Antibody Fv substitutions against MbtH protein

Target, MbtH protein from the Terrabacteria group: MDDASVKVLVNHEEQYSLWPDFLAVPAGWKETGVSGSKEECLSYVREVWTDMRPLSLRRQMEESAAAGA

Starting Fv, numbered sequentially along each chain: VH: EVQLQQPGPVLVKPGASVRMSCKASGYTFTDISINWVKQSHGKSLEWIGIIKPYNGKTKYNQKFKGKATLTVDTSSSTAYMELNSLTSEDSAVYYCTRASYDGNLTSAEAYWGQGTSVTVSS VL: DVVLTQTPLSLPVNIGDQASISCKSTKSVALSDELNFLDWYLQKPGQSPQLLIYLASNRYSGVPDRFSGSGSGTDFTLKISRVEAEDLGVYYCFQSLQPFTFGSGTKLEIK

Computed backbone of the complex, before any changes:
């Protein structure tokens, strides 16, 4: 295992990514507050990112389902 | 324009400490970490450590733990490095840099200070 | 600790030659196959280092296209297709995924 410090980012579409802890956050992303080893951060993402569809698409599909009912 | 301003050469006595500055301008200081790098004459670059300006979190090269201390003053957009217990082996040029990637992966920005030459006279 | 080993340490060339510099890392510097935190710098005599290549293969703004970077994971290469006089100096690889490290340096010099 390495000594890397990695952090978990989230965007406005509720999608997740890993990023080196000390590097600038890419535009469109925000820190989740979770950091650690690569493996620890991947474990966190697996636990929280259960619906990988972008948020905008999820809302669109929910609106279509409600209208069709 | 992004700039990292470092002071000119300093001469210090063995056993003393020196604190050098790195004044950042042209960007939001708290957004991007500051690295410090040592280069002895005729030798390779050595990474000393890095500091996140927004919370002061640091990480050091193990070789420099106990030797270097990194701090920031966010009100003045200035990073500092203090070297203690100076010996002739600490004589070097010391750079501050905000390396690598902007907020988009489509470009990188790499800005280096001009370096501060530290001479430890015996 | 990640160690970056560059070969060769000294690279004498004639103007117009192709030059190739290797950087090998003891640990992967990749977060993914497409995202390698390995940069290349040139330090000309009397100057601060300047960025040439970032994320293994992207040329920094204003860097001539005779410079190219390649590789992934632990093995990286910088190539100069036709060396010019302004290319002389010391080349360093640098990784920013693990606690940061510089390579050992490669001095590009005229034969």
């Amino acid at each position: 295992m390495d000594d890397a410090s990695v952090k978990v980012l989230v965007n406005h579409e509720e999608q997740y990514s890993l990023w080196p802890d000390f590097l600038a956050v890419p535009a469109g992303w925000k820190e989740t507050g979770v950091s650690g080893s690569k493996e620890e951060c991947l474990s966190y993402v697996r636990e929280v990112w259960t619906d990988m569809r972008p948020l905008s698409l999820r809302r669109q599909m929910e609106e279509s389902a409600a209208a069709g009912a | 324009e992004v700039q990292l301003q470092q002071p000119g050469p300093v001469l210090v006595k063995p056993g003393a400490s020196v604190r050098m500055s790195c004044k950042a301008s042209g960007y939001t200081f708290t957004d991007i970490s500051i690295n410090w790098v040592k280069q002895s004459h005729g030798k390779s670059l050595e990474w000393i450590g890095i500091i996140k300006p927004y919370n002061g979190k640091t990480k050091y090269n193990q070789k420099f733990k106990g030797k270097a201390t990194l701090t920031v003053d966010t009100s003045s957009s200035t990073a500092y490095m203090e070297l203690n217990s100076l010996t002739s082996e600490d004589s070097a040029v010391y750079y501050c840099t905000r390396a690598s990637y902007d907020g988009n992966l489509t470009s990188a920005e790499a800005y280096w200070g001009q370096g501060t030459s530290v001479t430890v006279s015996s | 600790d990640v160690v970056l080993t560059q070969t060769p340490l000294s690279l004498p060339v004639n103007i117009g030659d192709q030059a190739s510099i290797s950087c090998k890392s003891t640990k992967s510097v990749a977060l993914s196959d497409e995202l390698n935190f390995l940069d290349w710098y040139l330090q000309k005599p009397g100057q601060s280092p300047q960025l040439l290549i970032y994320l293994a293969s992207n040329r920094y703004s204003g860097v001539p296209d005779r410079f190219s970077g390649s590789g992934s994971g632990t093995d990286f290469t910088l190539k100069i297709s036709r060396v010019e006089a302004e290319d002389l100096g010391v080349y360093y690889c640098f990784q920013s995924l693990q606690p940061f490290t510089f390579g050992s340096g490669t001095k590009l010099e005229i034969k």

All structures and binding effects described here come from prediction, not measurement.

1. Light-chain Gln98→Pro is predicted to improve binding over the starting design. In CDR-L3, glutamine hydrogen-bonds to target Asp2 and the Ala4 backbone, whereas proline lies against target Ser5, Pro20, Asp21 and Phe22. Its compact, rigid ring probably suits this patch well enough to offset the lost hydrogen bonds. This mutant becomes the reference, the design on which later substitutions are made and judged.

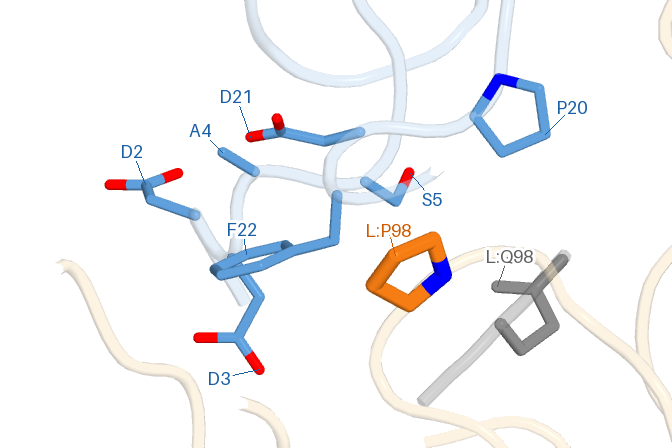
Light-chain Gln98→Pro, with the old side chain gray, the new one orange, and target residues, including Asp2, Pro20 and Phe22, blue. Dashes in these pictures mark polar contacts in a single prediction; a bond that most other predictions lack is treated as absent in the text.

2. With light-chain Pro98→Thr, computed binding goes down sharply. No reliable complex emerges to replace the one in which proline meets target Ser5 and Pro20 through Phe22. Threonine is similar in size, so the ring's shape or backbone constraint may be what matters. Proline stays.

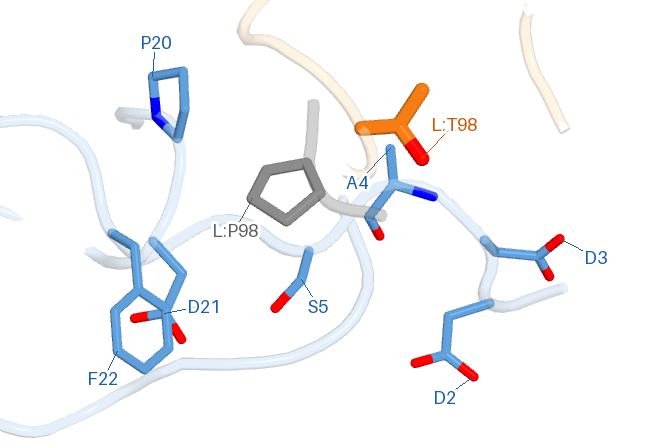
Light-chain Pro98→Thr near target Ser5, Pro20 and Phe22.

3. Light-chain Leu31→Arg is far less likely to bind, by the model, and is dropped. This CDR-L1 leucine nestles among target Val6, Leu18, Trp19, Pro20 and Lys38. The mutant cannot be placed with confidence, plausibly because a long, charged side chain suits neither the hydrophobic surface nor the nearby lysine.

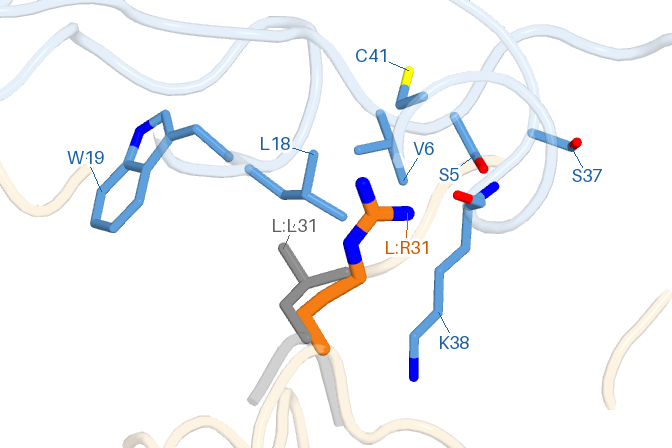
Light-chain Leu31→Arg, overlaid on the reference pose beside target Leu18, Trp19 and Lys38.

4. Predicted binding is weaker with light-chain Pro98→Leu. Leucine still reaches target Phe22 but gives up Ser5, Pro20 and Asp21. Hydrophobicity alone apparently cannot reproduce proline's fit, and the reference stands.

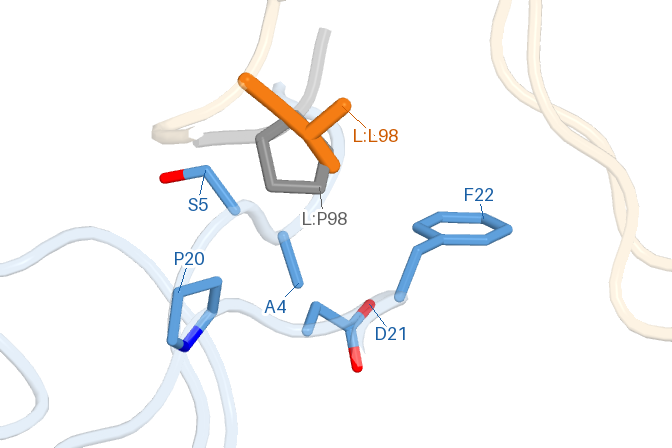
Light-chain Pro98→Leu beside target Pro20 and Phe22.

5. Heavy-chain Ile50→Leu is predicted to impair binding severely. The CDR-H2 isoleucine rests against target Phe22, while leucine leaves the binding arrangement uncertain. The two are isomers, which suggests that branching next to the backbone matters here. Isoleucine is retained.

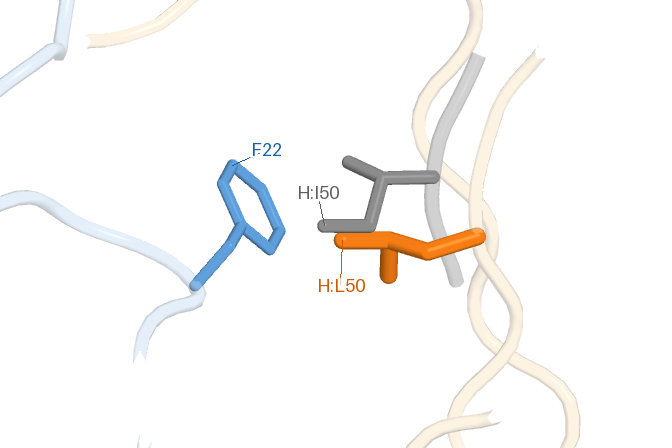
Heavy-chain Ile50→Leu next to target Phe22.

6. For light-chain Leu31→Tyr, predicted binding is much weaker. No dependable complex is found, so leucine's contacts around target Leu18 and Trp19 have no counterpart to inspect. Tyrosine, like arginine, is larger and more polar, and may not fit there. Leucine remains.

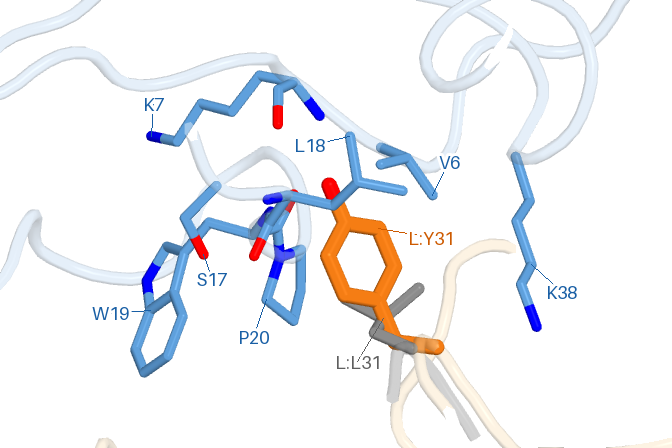
Light-chain Leu31→Tyr, superimposed on the reference pose near target Val6, Leu18 and Trp19.

7. Computed binding goes down with heavy-chain Lys52→Arg + heavy-chain Tyr101→Lys + light-chain Pro98→Arg. The Fv shifts on the target. In CDR-H2, Arg52 trades lysine's salt bridge to target Asp21 and contact with Phe22 for a hydrogen bond to the Asp21 backbone. In CDR-H3, position 101 loses target Trp19. Arg98 leaves proline's patch to pair with target Asp2 and Asp3. The new salt bridges seem not to repay the losses, though no single substitution can be blamed. None is kept.

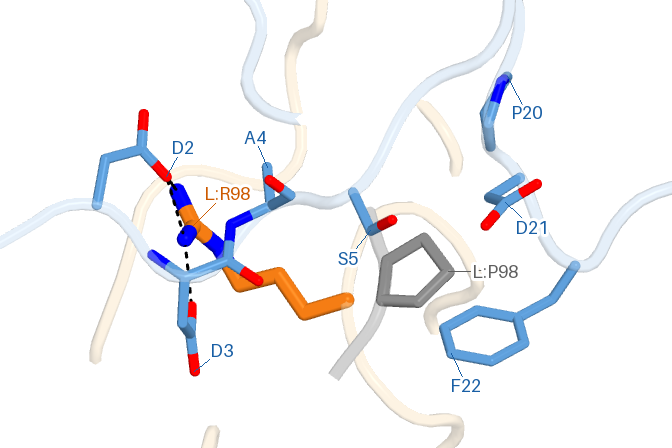
Light-chain Pro98→Arg with target Asp2, Asp3 and Phe22.

8. Light-chain Ser96→Thr is more likely to bind, by the model, and becomes the reference. Both residues only graze target Pro20 and Leu23, so the contacts do not explain the gain. The extra methyl group might steady CDR-L3.

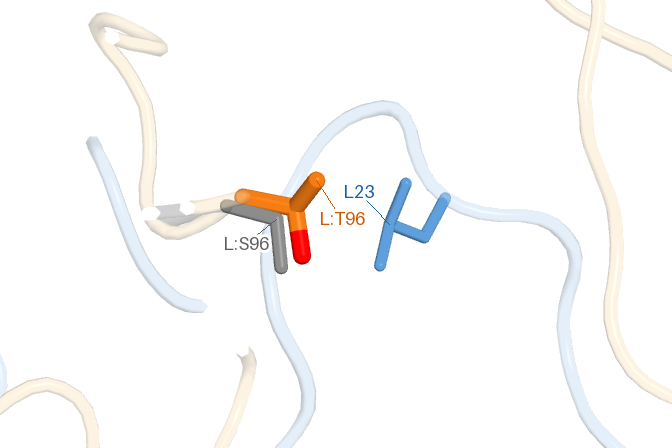
Light-chain Ser96→Thr near target Leu23.

9. Heavy-chain Asn104→Arg leaves computed binding about the same. Neither side chain at this CDR-H3 position engages the target consistently, so the added charge presumably has little to act on. The reference keeps asparagine.

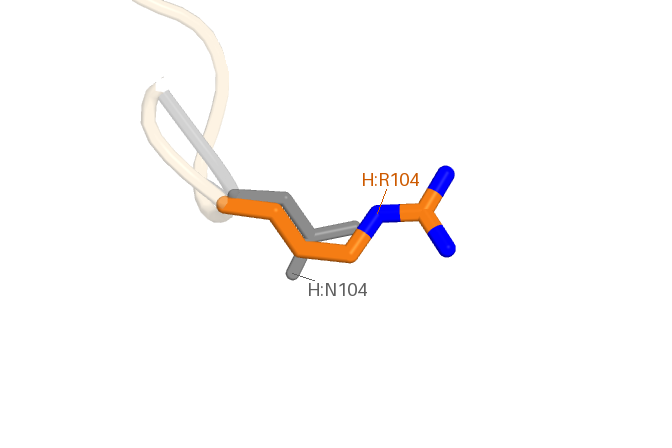
Heavy-chain Asn104→Arg, with no target residue close enough to draw.

10. With heavy-chain Ile50→Met, predicted binding is weaker. Methionine still touches target Phe22, but the Fv moves. Heavy-chain Ser33 loses its hydrogen bond to the Phe22 backbone and heavy-chain Lys52 its salt bridge to target Asp21, while heavy-chain Lys59 and Lys65 pair with target Asp21 and Asp3, respectively. Isoleucine, which is kept, may seat Phe22 more precisely than flexible methionine can.

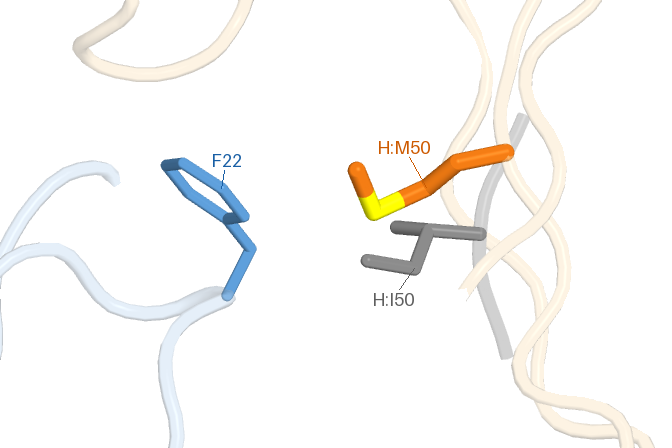
Heavy-chain Ile50→Met against target Phe22.

11. Heavy-chain Ser33→Asp + heavy-chain Lys59→Tyr + light-chain Thr96→Ser is much less likely to bind, by the model. In the reference, Ser33 of CDR-H1 hydrogen-bonds to the target Phe22 backbone, and Lys59 of CDR-H2 touches that residue and hydrogen-bonds to the target Asp3 backbone. The mutant has no credible placement. Making the Fv more negative near an acidic surface may hurt, but the set also undoes the earlier threonine gain, so the causes cannot be separated. All are discarded.

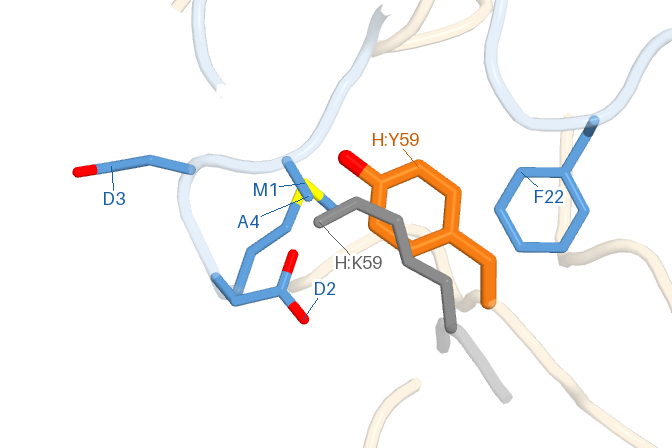
Heavy-chain Lys59→Tyr near target Asp3, Ala4 and Phe22.

12. Predicted binding hardly changes with heavy-chain Lys57→Val. Valine keeps this CDR-H2 position against target Phe22 but forfeits the salt bridge to Asp21. That bridge may be dispensable, or its loss may be offset as heavy-chain Lys52 ceases to sit near the like-charged target Lys7. The reference is unchanged.

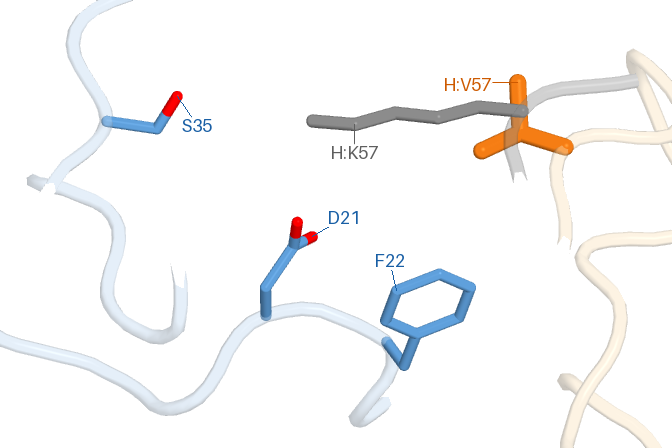
Heavy-chain Lys57→Val beside target Asp21 and Phe22.

13. Computed binding goes up with light-chain Leu97→Ile, which is carried forward. Leucine lies against target Pro20, whereas isoleucine only brushes Ser5, Val6 and Pro20. These lighter contacts do not account for the gain; branching near the backbone may help shape CDR-L3 beside Pro98.

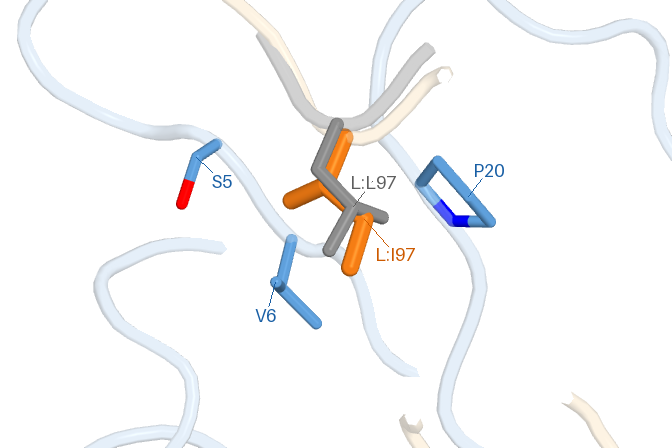
Light-chain Leu97→Ile near target Ser5, Val6 and Pro20.

14. Heavy-chain Ile50→Tyr is predicted to impair binding greatly. An aromatic ring could in principle stack with target Phe22, isoleucine's partner, yet no trustworthy complex results. Together with leucine and methionine, this points to a need for isoleucine's particular shape, and it stays.

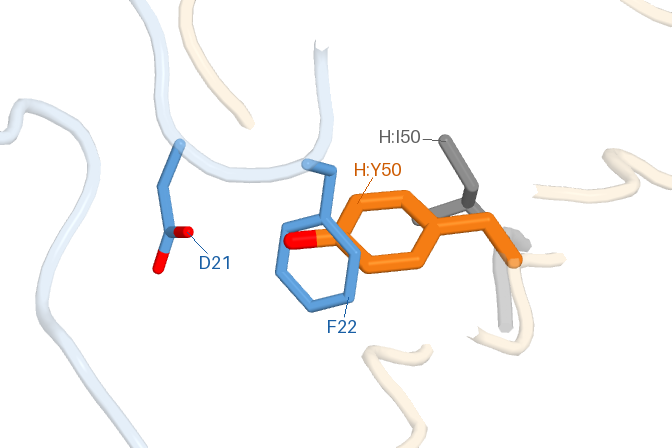
Heavy-chain Ile50→Tyr, laid over the reference pose by target Asp21 and Phe22.

15. Predicted binding is far weaker with heavy-chain Ser33→Val + heavy-chain Ile50→Phe + light-chain Phe100→Trp. Valine lacks the hydroxyl that serine can offer the target Phe22 backbone. The other substitutions add bulk where Ile50 meets target Phe22 and CDR-L3 Phe100 meets target Leu23. Crowding is plausible, but the mutant's position is unresolved and the effects are confounded. The reference holds.

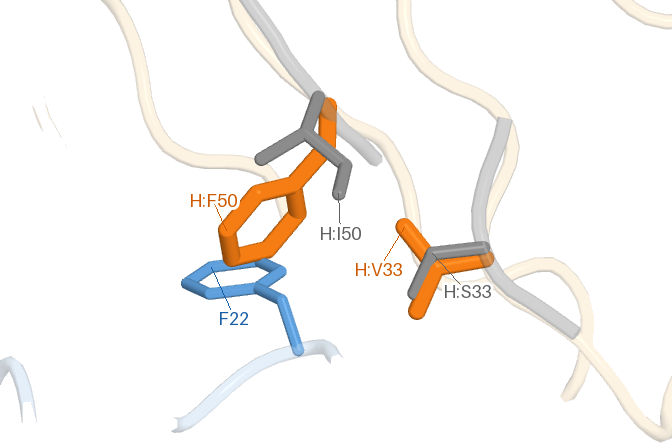
Heavy-chain Ile50→Phe + heavy-chain Ser33→Val, overlaid on the reference pose around target Phe22.

16. With heavy-chain Asp102→Gly + heavy-chain Thr106→Gly + light-chain Pro98→Phe, computed binding goes down steeply. Asp102 only skims target Pro26, and Thr106 and both glycines make no lasting contact, though glycines could loosen CDR-H3. Phe98 abandons proline's patch for target Asp2 through Ala4, and heavy-chain Lys59 loses its hydrogen bonds to the target Asp3 and Ala4 backbone. The result fits the other proline replacements without isolating a cause, and the set is dropped.

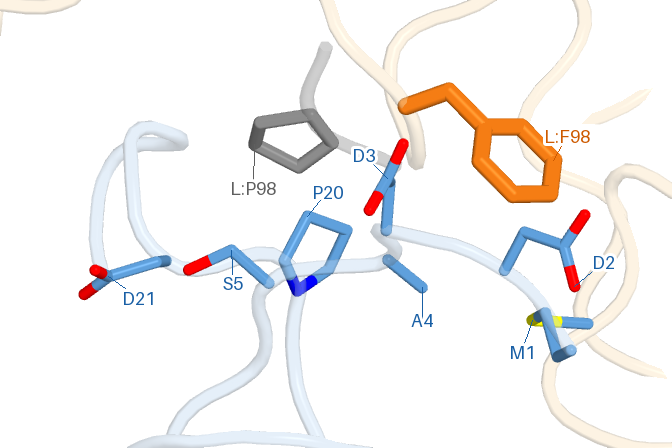
Light-chain Pro98→Phe with target Asp2, Asp3, Ala4 and Pro20.

17. Heavy-chain Ala99→Ile + heavy-chain Asn104→Arg + heavy-chain Leu105→Asn is predicted to improve binding. In CDR-H3, Ile99 and Arg104 gain glancing contacts with target Leu23 and Ala27, respectively, while position 105 lets go of target Trp19. Light-chain Phe37 also loses target Leu23. These changes do not explain the gain. Arg104 made little difference alone on an earlier reference, and no substitution can be credited individually. All three are kept.

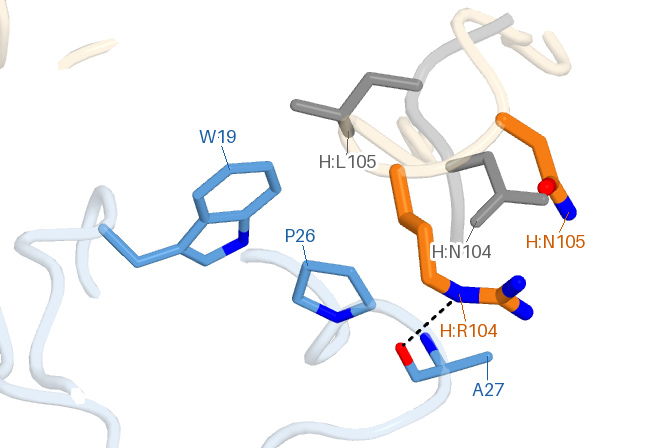
Heavy-chain Leu105→Asn + heavy-chain Asn104→Arg near target Trp19, Pro26 and Ala27.

The best design overall carries heavy-chain Ala99→Ile + Asn104→Arg + Leu105→Asn and light-chain Ser96→Thr + Leu97→Ile + Gln98→Pro. Its interface is modelled with confidence, and its predicted binding is much stronger than the starting design's.

Final sequence: VH: EVQLQQPGPVLVKPGASVRMSCKASGYTFTDISINWVKQSHGKSLEWIGIIKPYNGKTKYNQKFKGKATLTVDTSSSTAYMELNSLTSEDSAVYYCTRISYDGRNTSAEAYWGQGTSVTVSS VL: DVVLTQTPLSLPVNIGDQASISCKSTKSVALSDELNFLDWYLQKPGQSPQLLIYLASNRYSGVPDRFSGSGSGTDFTLKISRVEAEDLGVYYCFQTIPPFTFGSGTKLEIK

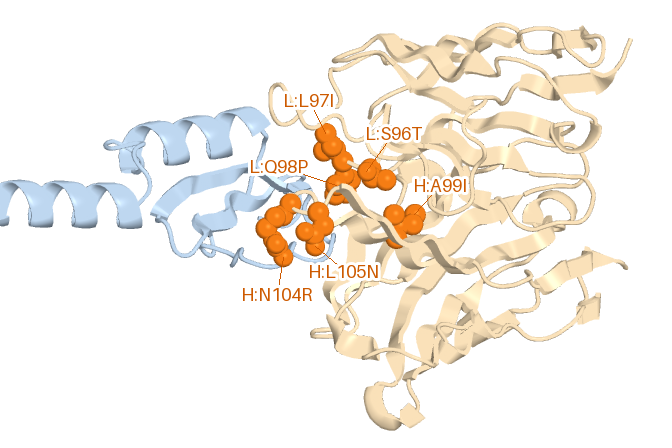
The final complex, with the target pale blue, the Fv pale orange, and side chains that differ from the start as orange spheres.

The predictions favor a binder closely fitted to the target's Leu18 to Leu23 stretch. Around target Phe22, they favor β-branched isoleucine at heavy-chain 50 and proline at light-chain 98, which also reaches target Ser5 and Pro20. Light-chain 31 does best with leucine, a medium-sized aliphatic residue, against target Val6, Leu18 and Trp19. The β-branched Thr96 and Ile97 are preferred in the light chain despite their light contacts.

Heavy-chain Tyr101 and light-chain Leu35, Phe37 and Phe100 together cover target Trp19, Pro20 and Leu23 with aromatic and aliphatic surface. Heavy-chain Ser33 and Lys59 hydrogen-bond to the target backbone, and heavy-chain Lys52 pairs with target Asp21. None of these was changed alone, so their individual importance is less certain. Heavy-chain 57 tolerates valine, and heavy-chain 104 arginine.

The predictions argue against replacing heavy-chain Ile50, even with a similar residue, against large or charged side chains at light-chain 31, and against trading light-chain Pro98's fit for contacts with the target's acidic N-terminus.